Client: The target is a DUF1805 domain-containing protein: MVVYVSLSIIVVKLIKQEGKKFFGIKVDLGNAPLLIIKGESGYVMCGYLNINVAEKLGDIAAMVRGVKTIDEILDKEIYAVTSKAKELGIREGMKVHEILKLL

The starting nanobody, numbered sequentially, is: QVQLVESGGGLVQAGGSLRLSCAASGFTSNDYTAYWYRQAPGKEREWVAAIGSDGSLTRYADSVKGRFTISRDNAKNTVYLQMNSLKPEDTAVYYCNVASRDRSGKLQHYWGQGTQVTVSA

Structure prediction before any mutation:
């Protein structure tokens, strides 16, 4: 007996807030998902990505942790930010939905 | 103590331009993010633009991108909104908003009184 399992490896979700569009991206890596919300020039990353690399590249980036779905990211507190994100007013302890327009 | 005063609003024909100013006083540093919001009669207040503390990073609502430019002069503690190619739907009271941390480190939002922009057909 052959059993086929169809998996959605990549999911892209449109998020609209305050007159702007953002894309939530989920990649199923097996044990946990890779999760990003991408804006015009900035993004929110999950723990799979390296914030120190984002810093060296000059990215506008913030990191959250403990998320399994794209929607969970919006209500999570930011725990790390790049220096460029700080210049734009993105700070640790803020919730992602509060700063989404700055991405 | 902290005070934001908007100016530069007025009546203008469609296709015209206006420059709004927001004079900020009472802040101990330029380390704040500044925003423009607007509110049309009977509508919810909506975000228009944002500018980071050193002025090099800006963001715009899709409805105004390409037409409006936010800028700041930190020597004068003033934030500007250059509005070009104005449309009747840009008619609103425009508000300056500043996000700054207080002495305890808590993020505070300060609002100005608003300035009326009216765009006639």
């Amino acid at each position: 007996m052959v059993v086929y399992v169809s998996l959605s490896i990549i999911v892209v979700k449109l998020i609209k807030q305050e007159g702007k569009k953002f894309f939530g991206i989920k990649v199923d890596l097996g044990n946990a998902p890779l999760l990003i919300i991408k804006g015009e020039s900035g993004y929110v990353m999950c723990g799979y990505l390296n914030i120190n690399v984002a810093e060296k590249l000059g990215d506008i980036a913030a990191m959250v942790r403990g998320v399994k779905t794209i929607d969970e990211i919006l209500d999570k507190e930011i725990y790390a930010v790049t220096s460029k994100a700080k210049e734009l007013g993105i700070r640790e302890g803020m919730k992602v939905h509060e700063i989404l327009k700055l991405l | 103590q902290v005070q934001l005063v908007e100016s530069g609003g007025g009546l203008v024909q469609a296709g015209g331009s206006l420059r709004l100013s927001c004079a900020a006083s009472g802040f101990t540093s330029n380390d704040y993010t500044a925003y423009w919001y607007r509110q049309a009669p009977g509508k919810e207040r909506e975000w228009v633009a944002a500018i980071g503390s050193d002025g090099s990073l800006t963001r715009y609502a899709d409805s105004v991108k390409g037409r409006f430019t936010i800028s700041r002069d930190n020597a004068k503690n003033t934030v500007y909104l250059q509005m070009n190619s104005l449309k009747p739907e840009d008619t609103a009271v425009y508000y300056c908003n500043v996000a700054s941390r207080d002495r305890s480190g808590k993020l505070q939002h300060y609002w100005g009184q608003g300035t009326q922009v009216t765009v006639s057909a």

Consultant: All structures and binding effects here are computed predictions, not experimental measurements.

Client: The first trial pairs Gly52Ile with Arg59Met, both in CDR2.

Consultant: The predicted effect is strongly negative, with no reliable pose. In the parent, Gly52 grazes target Glu87 and Leu88, while Arg59 rests against Leu88 and Leu102 and hydrogen-bonds to the latter's backbone. Methionine cannot donate that bond, and isoleucine may crowd the interface; either could be responsible.

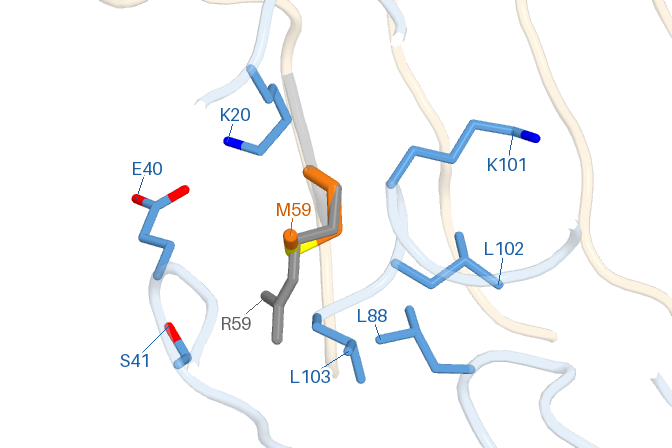
Arg59Met on the parent's pose near target Leu88 and Leu102, with the old side chain gray, the new orange and target residues blue. Here and below, any dashes link polar atoms that lie close in one sampled model; the text counts only contacts that most of the models share.

Client: What about Asp31Glu in CDR1 with Arg59Tyr?

Consultant: The pair is expected to hurt badly, leaving the placement uncertain. Glutamate keeps the charge behind Asp31's salt bridge to target Arg91, so I suspect tyrosine, whose rigid ring may not reproduce arginine's reach.

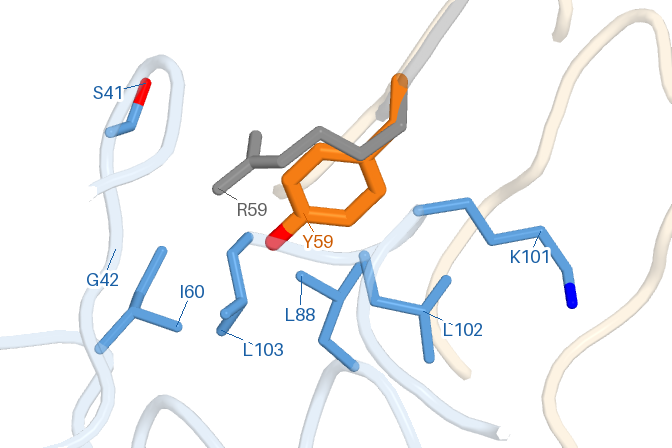
Arg59Tyr on the parent's pose, near target Leu88 and Leu102.

Client: And Tyr35Trp in CDR1 with Leu57Trp in CDR2?

Consultant: They come out far behind in the prediction, without a dependable pose. Tyr35 touches target Lys101, and Leu57 meets the hydrophobic Ile60 and Leu88. Either tryptophan may be too large.

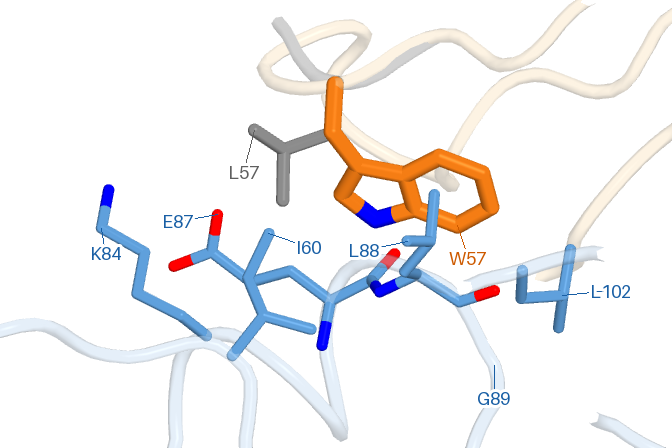
Leu57Trp on the parent's pose, near target Ile60 and Leu88.

Client: How does Asp54Ser in CDR2 fare?

Consultant: It is expected to help, and becomes the parent. Aspartate puts a negative charge beside target Glu87, whereas serine hydrogen-bonds to it. Exchanging repulsion for a bond probably explains the gain.

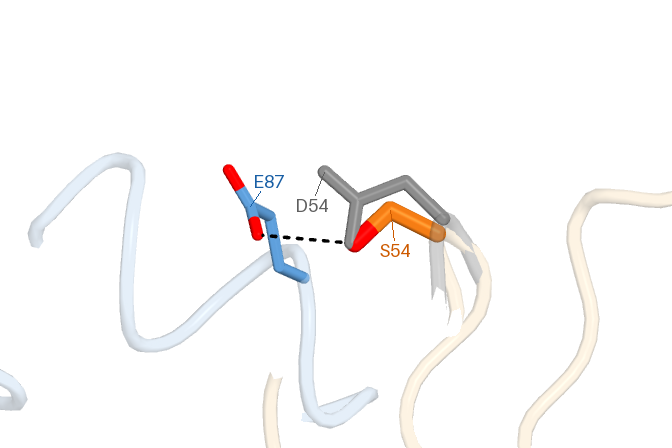
Asp54Ser beside target Glu87.

Client: Next is Arg101Asn in CDR3.

Consultant: The predicted effect is neutral, so the parent stays. Arginine lies against the like-charged target Arg91, which asparagine only brushes. Any relief may be offset by losing Asp31's salt bridge and the contacts of binder Trp47 and Leu107 with target Glu18 and Met94.

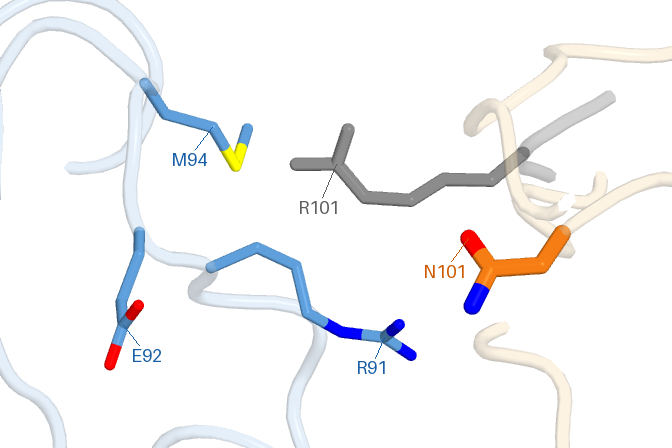
Arg101Asn near target Arg91 and Met94.

Client: What happens with Asp31Gln and Arg59Leu?

Consultant: They are expected to hurt severely, and no trustworthy pose emerges. Glutamine lacks the charge for the Arg91 salt bridge, and leucine cannot supply the hydrogen bonds Arg59 makes in this parent to target Ser41 and the Leu102 backbone.

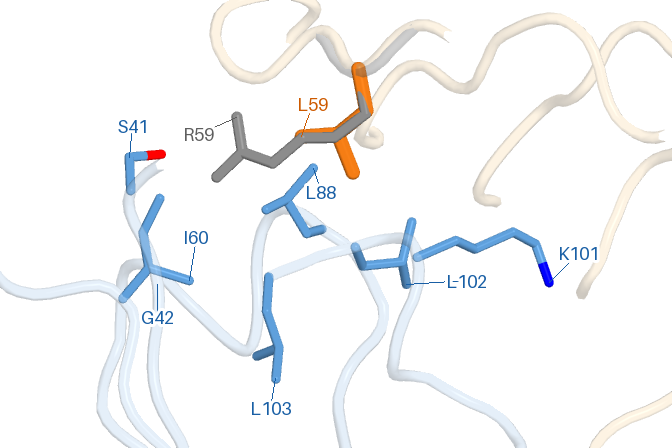
Arg59Leu on the parent's pose, near target Ser41 and Leu102.

Client: And Tyr35Ile with Leu57Arg?

Consultant: The predicted effect is again strongly negative, with the pose unresolved. Isoleucine may fall short of target Lys101. Arginine could in principle pair with Glu87, but it also brings bulk and charge to where Leu57 touches Ile60 and Leu88.

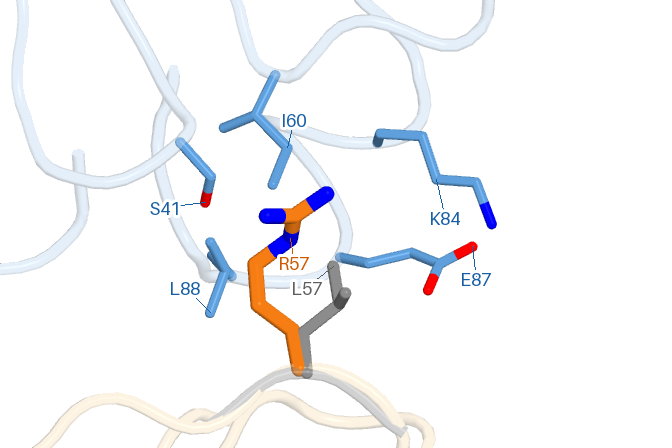
Leu57Arg on the parent's pose, near target Ile60, Glu87 and Leu88.

Client: How about Gly52Trp with Leu57Asp?

Consultant: This variant comes out far behind in the prediction and has no convincing placement. Tryptophan may not fit where glycine skims target Glu87 and Leu88, while aspartate trades hydrophobic contact for likely repulsion from Glu87.

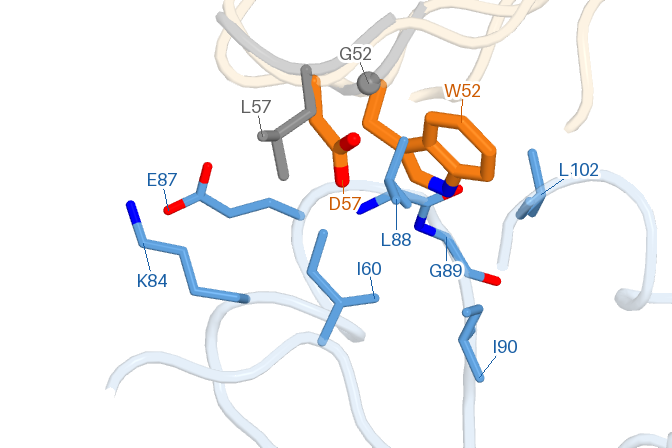
Gly52Trp and Leu57Asp on the parent's pose, near target Glu87 and Leu88.

Client: What does Thr28Ile in CDR1 do?

Consultant: It comes out level in the prediction and is not kept. Neither side chain makes lasting contact with the target.

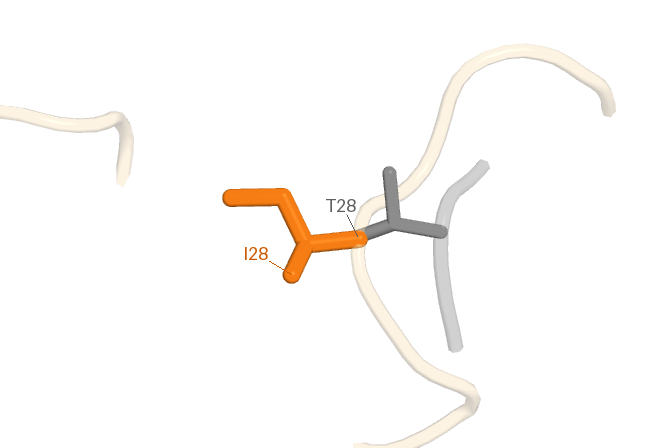
Thr28Ile, with no target residue close enough to draw.

Client: Then Leu57Asn, with Ala99Leu in CDR3?

Consultant: Little change is expected, so the parent stands. Asn57 gives up target Ile60 but keeps Leu88 and hydrogen-bonds to Glu87 and the Lys84 backbone. Leu99 reaches Gly89, where alanine has no consistent contact. Binder Thr33 and Tyr35 gain bonds to the target backbone, but Asp31's salt bridge and contacts with Lys101 and Glu18 disappear. The gains and losses seem to cancel.

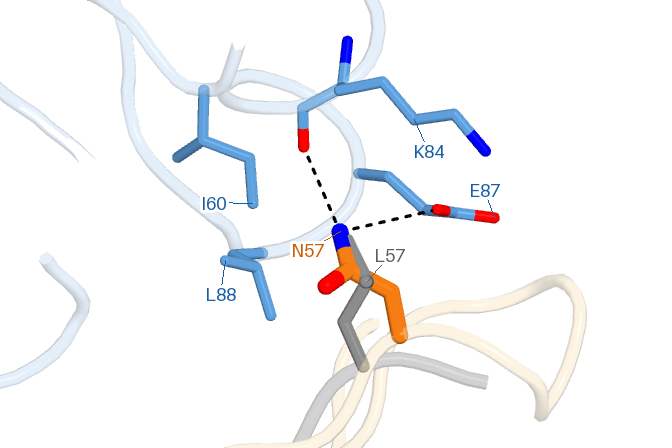
Leu57Asn near target Lys84, Glu87 and Leu88.

Client: What of Ser54Trp with Leu57Phe?

Consultant: The predicted effect is heavily negative, with no credible pose. The pair removes serine's hydroxyl, which bonds to target Glu87, and introduces two rings that may overcrowd the surface around Glu87 and Leu88.

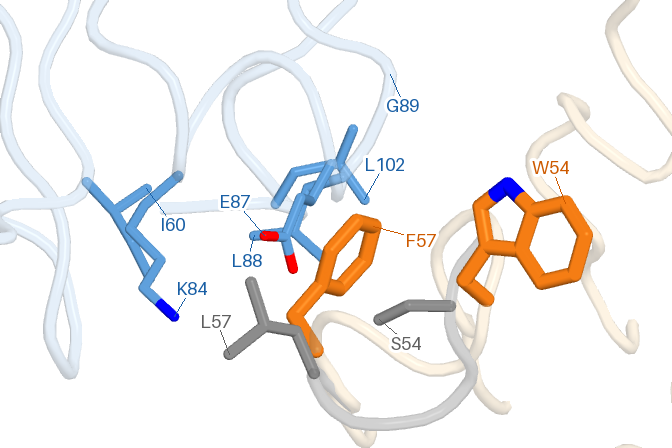
Ser54Trp and Leu57Phe on the parent's pose, near target Glu87 and Leu88.

Client: And Thr33Ala in CDR1 with Ser53His in CDR2?

Consultant: They come out ahead in the prediction, and both carry forward. Ala33 still touches target Leu88 but loses threonine's hydrogen bond to its backbone. Binder Tyr35 now bonds there, shifting from Lys101 to Leu102. His53 keeps the backbone-to-backbone bond with Glu87 and adds packing against it.

In the framework, Asp62 gains a salt bridge to target Lys20 and Trp47 leaves Glu18. Asp31's salt bridge also goes. The interface appears to resettle, and neither replacement can be credited alone.

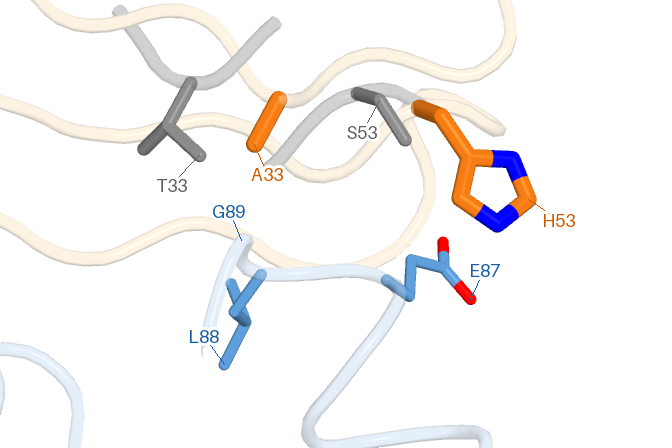
Thr33Ala and Ser53His near target Glu87 and Leu88.

Client: What about Leu57Ile alone?

Consultant: Its predicted effect is negligible, and the parent is unchanged. Leucine now touches target Lys84, Glu87 and Leu88. Isoleucine keeps these and adds Ile60, without evident benefit.

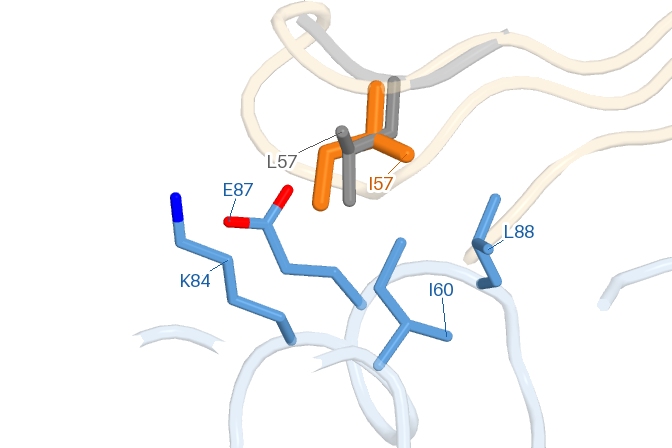
Leu57Ile near target Ile60, Lys84, Glu87 and Leu88.

Client: And Leu57Ile together with Ala99Leu?

Consultant: The predicted effect is positive, making this the parent. Ile57 again adds target Ile60, and Leu99 reaches Gly89, although binder Ser56 loses a hydrogen bond to Glu87 and Leu107 leaves Met94. Since Leu57Ile alone is neutral, Leu99 seems to make the difference, perhaps by filling space over the glycine. The pair with Asn57 shows no gain, so context may matter.

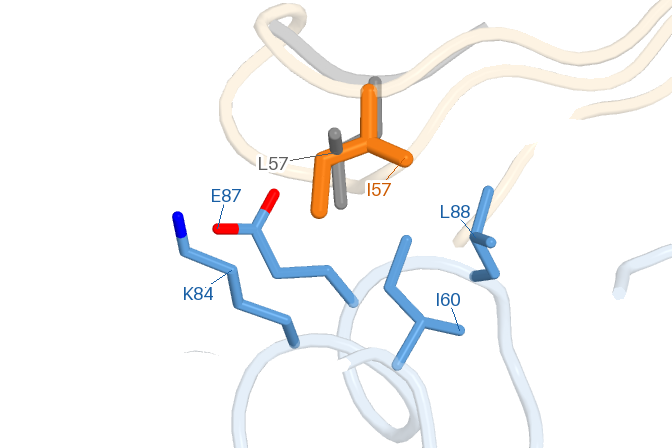
Leu57Ile among target Ile60, Lys84, Glu87 and Leu88.

Client: How do Ala50Phe in CDR2 and Leu99Ile fare?

Consultant: They are expected to hurt greatly, leaving no reliable pose. Ala50 only skims target Leu102, and there may be no room for a ring. Isoleucine's branch near the backbone could also spoil the fit against Gly89.

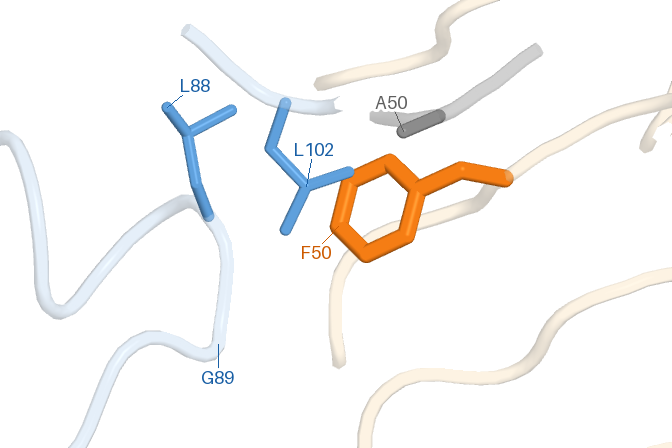
Ala50Phe near target Leu88, Gly89 and Leu102.

Client: What about Ile51Asp in CDR2 with Arg59Leu?

Consultant: The pair falls far behind in the prediction, its placement uncertain. Ile51 has only slight contact with target Glu87 and Leu88, but aspartate could repel Glu87 or disturb the nanobody's core. Leucine again forfeits the bond to Leu102's backbone.

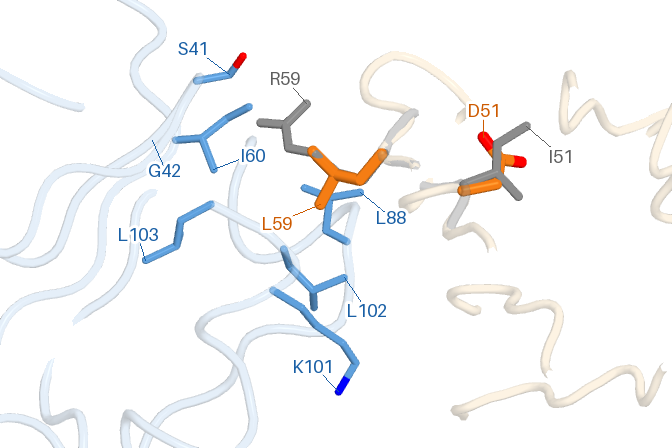
Ile51Asp and Arg59Leu on the parent's pose, near target Leu88 and Leu102.

Client: And Asp31Ser with Ile57Trp?

Consultant: The predicted effect is strongly negative, with no dependable pose. Asp31 no longer makes regular target contact, so the likelier cause is tryptophan overfilling Ile57's place against Ile60, Lys84, Glu87 and Leu88.

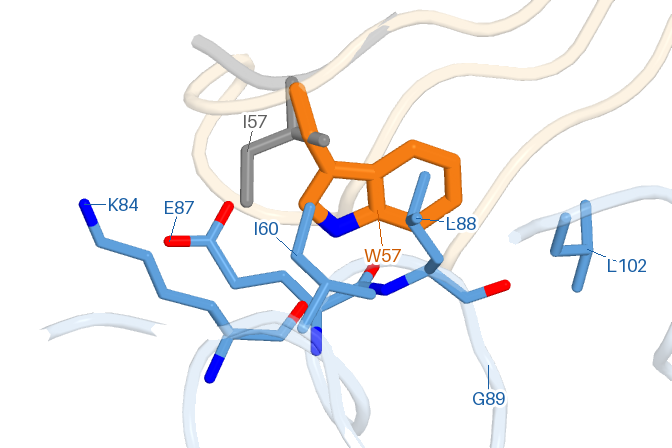
Ile57Trp on the parent's pose, near target Ile60, Lys84, Glu87 and Leu88.

Client: Which design is best overall?

Consultant: The one carrying Thr33Ala, Ser53His, Asp54Ser, Leu57Ile and Ala99Leu comes out far ahead of the start in the prediction, with a confidently modelled interface: QVQLVESGGGLVQAGGSLRLSCAASGFTSNDYAAYWYRQAPGKEREWVAAIGHSGSITRYADSVKGRFTISRDNAKNTVYLQMNSLKPEDTAVYYCNVLSRDRSGKLQHYWGQGTQVTVSA

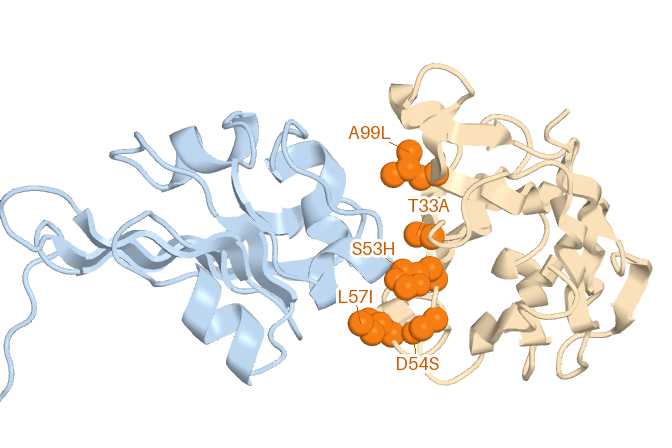
The final complex, with the target pale blue, the binder pale orange and side chains that differ from the start as orange spheres.

Client: So what does this target want from a binder?

Consultant: The predictions favor a close fit around target Glu87, Leu88, Gly89 and Leu102. The clearest lesson is a small, neutral hydrogen-bond donor at binder position 54 to meet Glu87. They also favor Ala33 and His53 as a pair, with Tyr35 bonding to Leu88's backbone, and a medium aliphatic side chain at 57 with Leu99 over Gly89.

Keep Arg59 for its packing and its bond to Leu102's backbone, since every variant replacing it falls far behind in the prediction. Framework Trp47 lies against target Lys20 and Lys101, while Asp62 and Lys65 form salt bridges with Lys20 and Glu40. Asp31's salt bridge appears dispensable.

Avoid negative charge beside Glu87, added bulk at 50 or 52, and aromatic or charged side chains at 57. Apart from the evidence at position 54, these warnings and the case for Arg59 rest on paired replacements, so they remain inferences.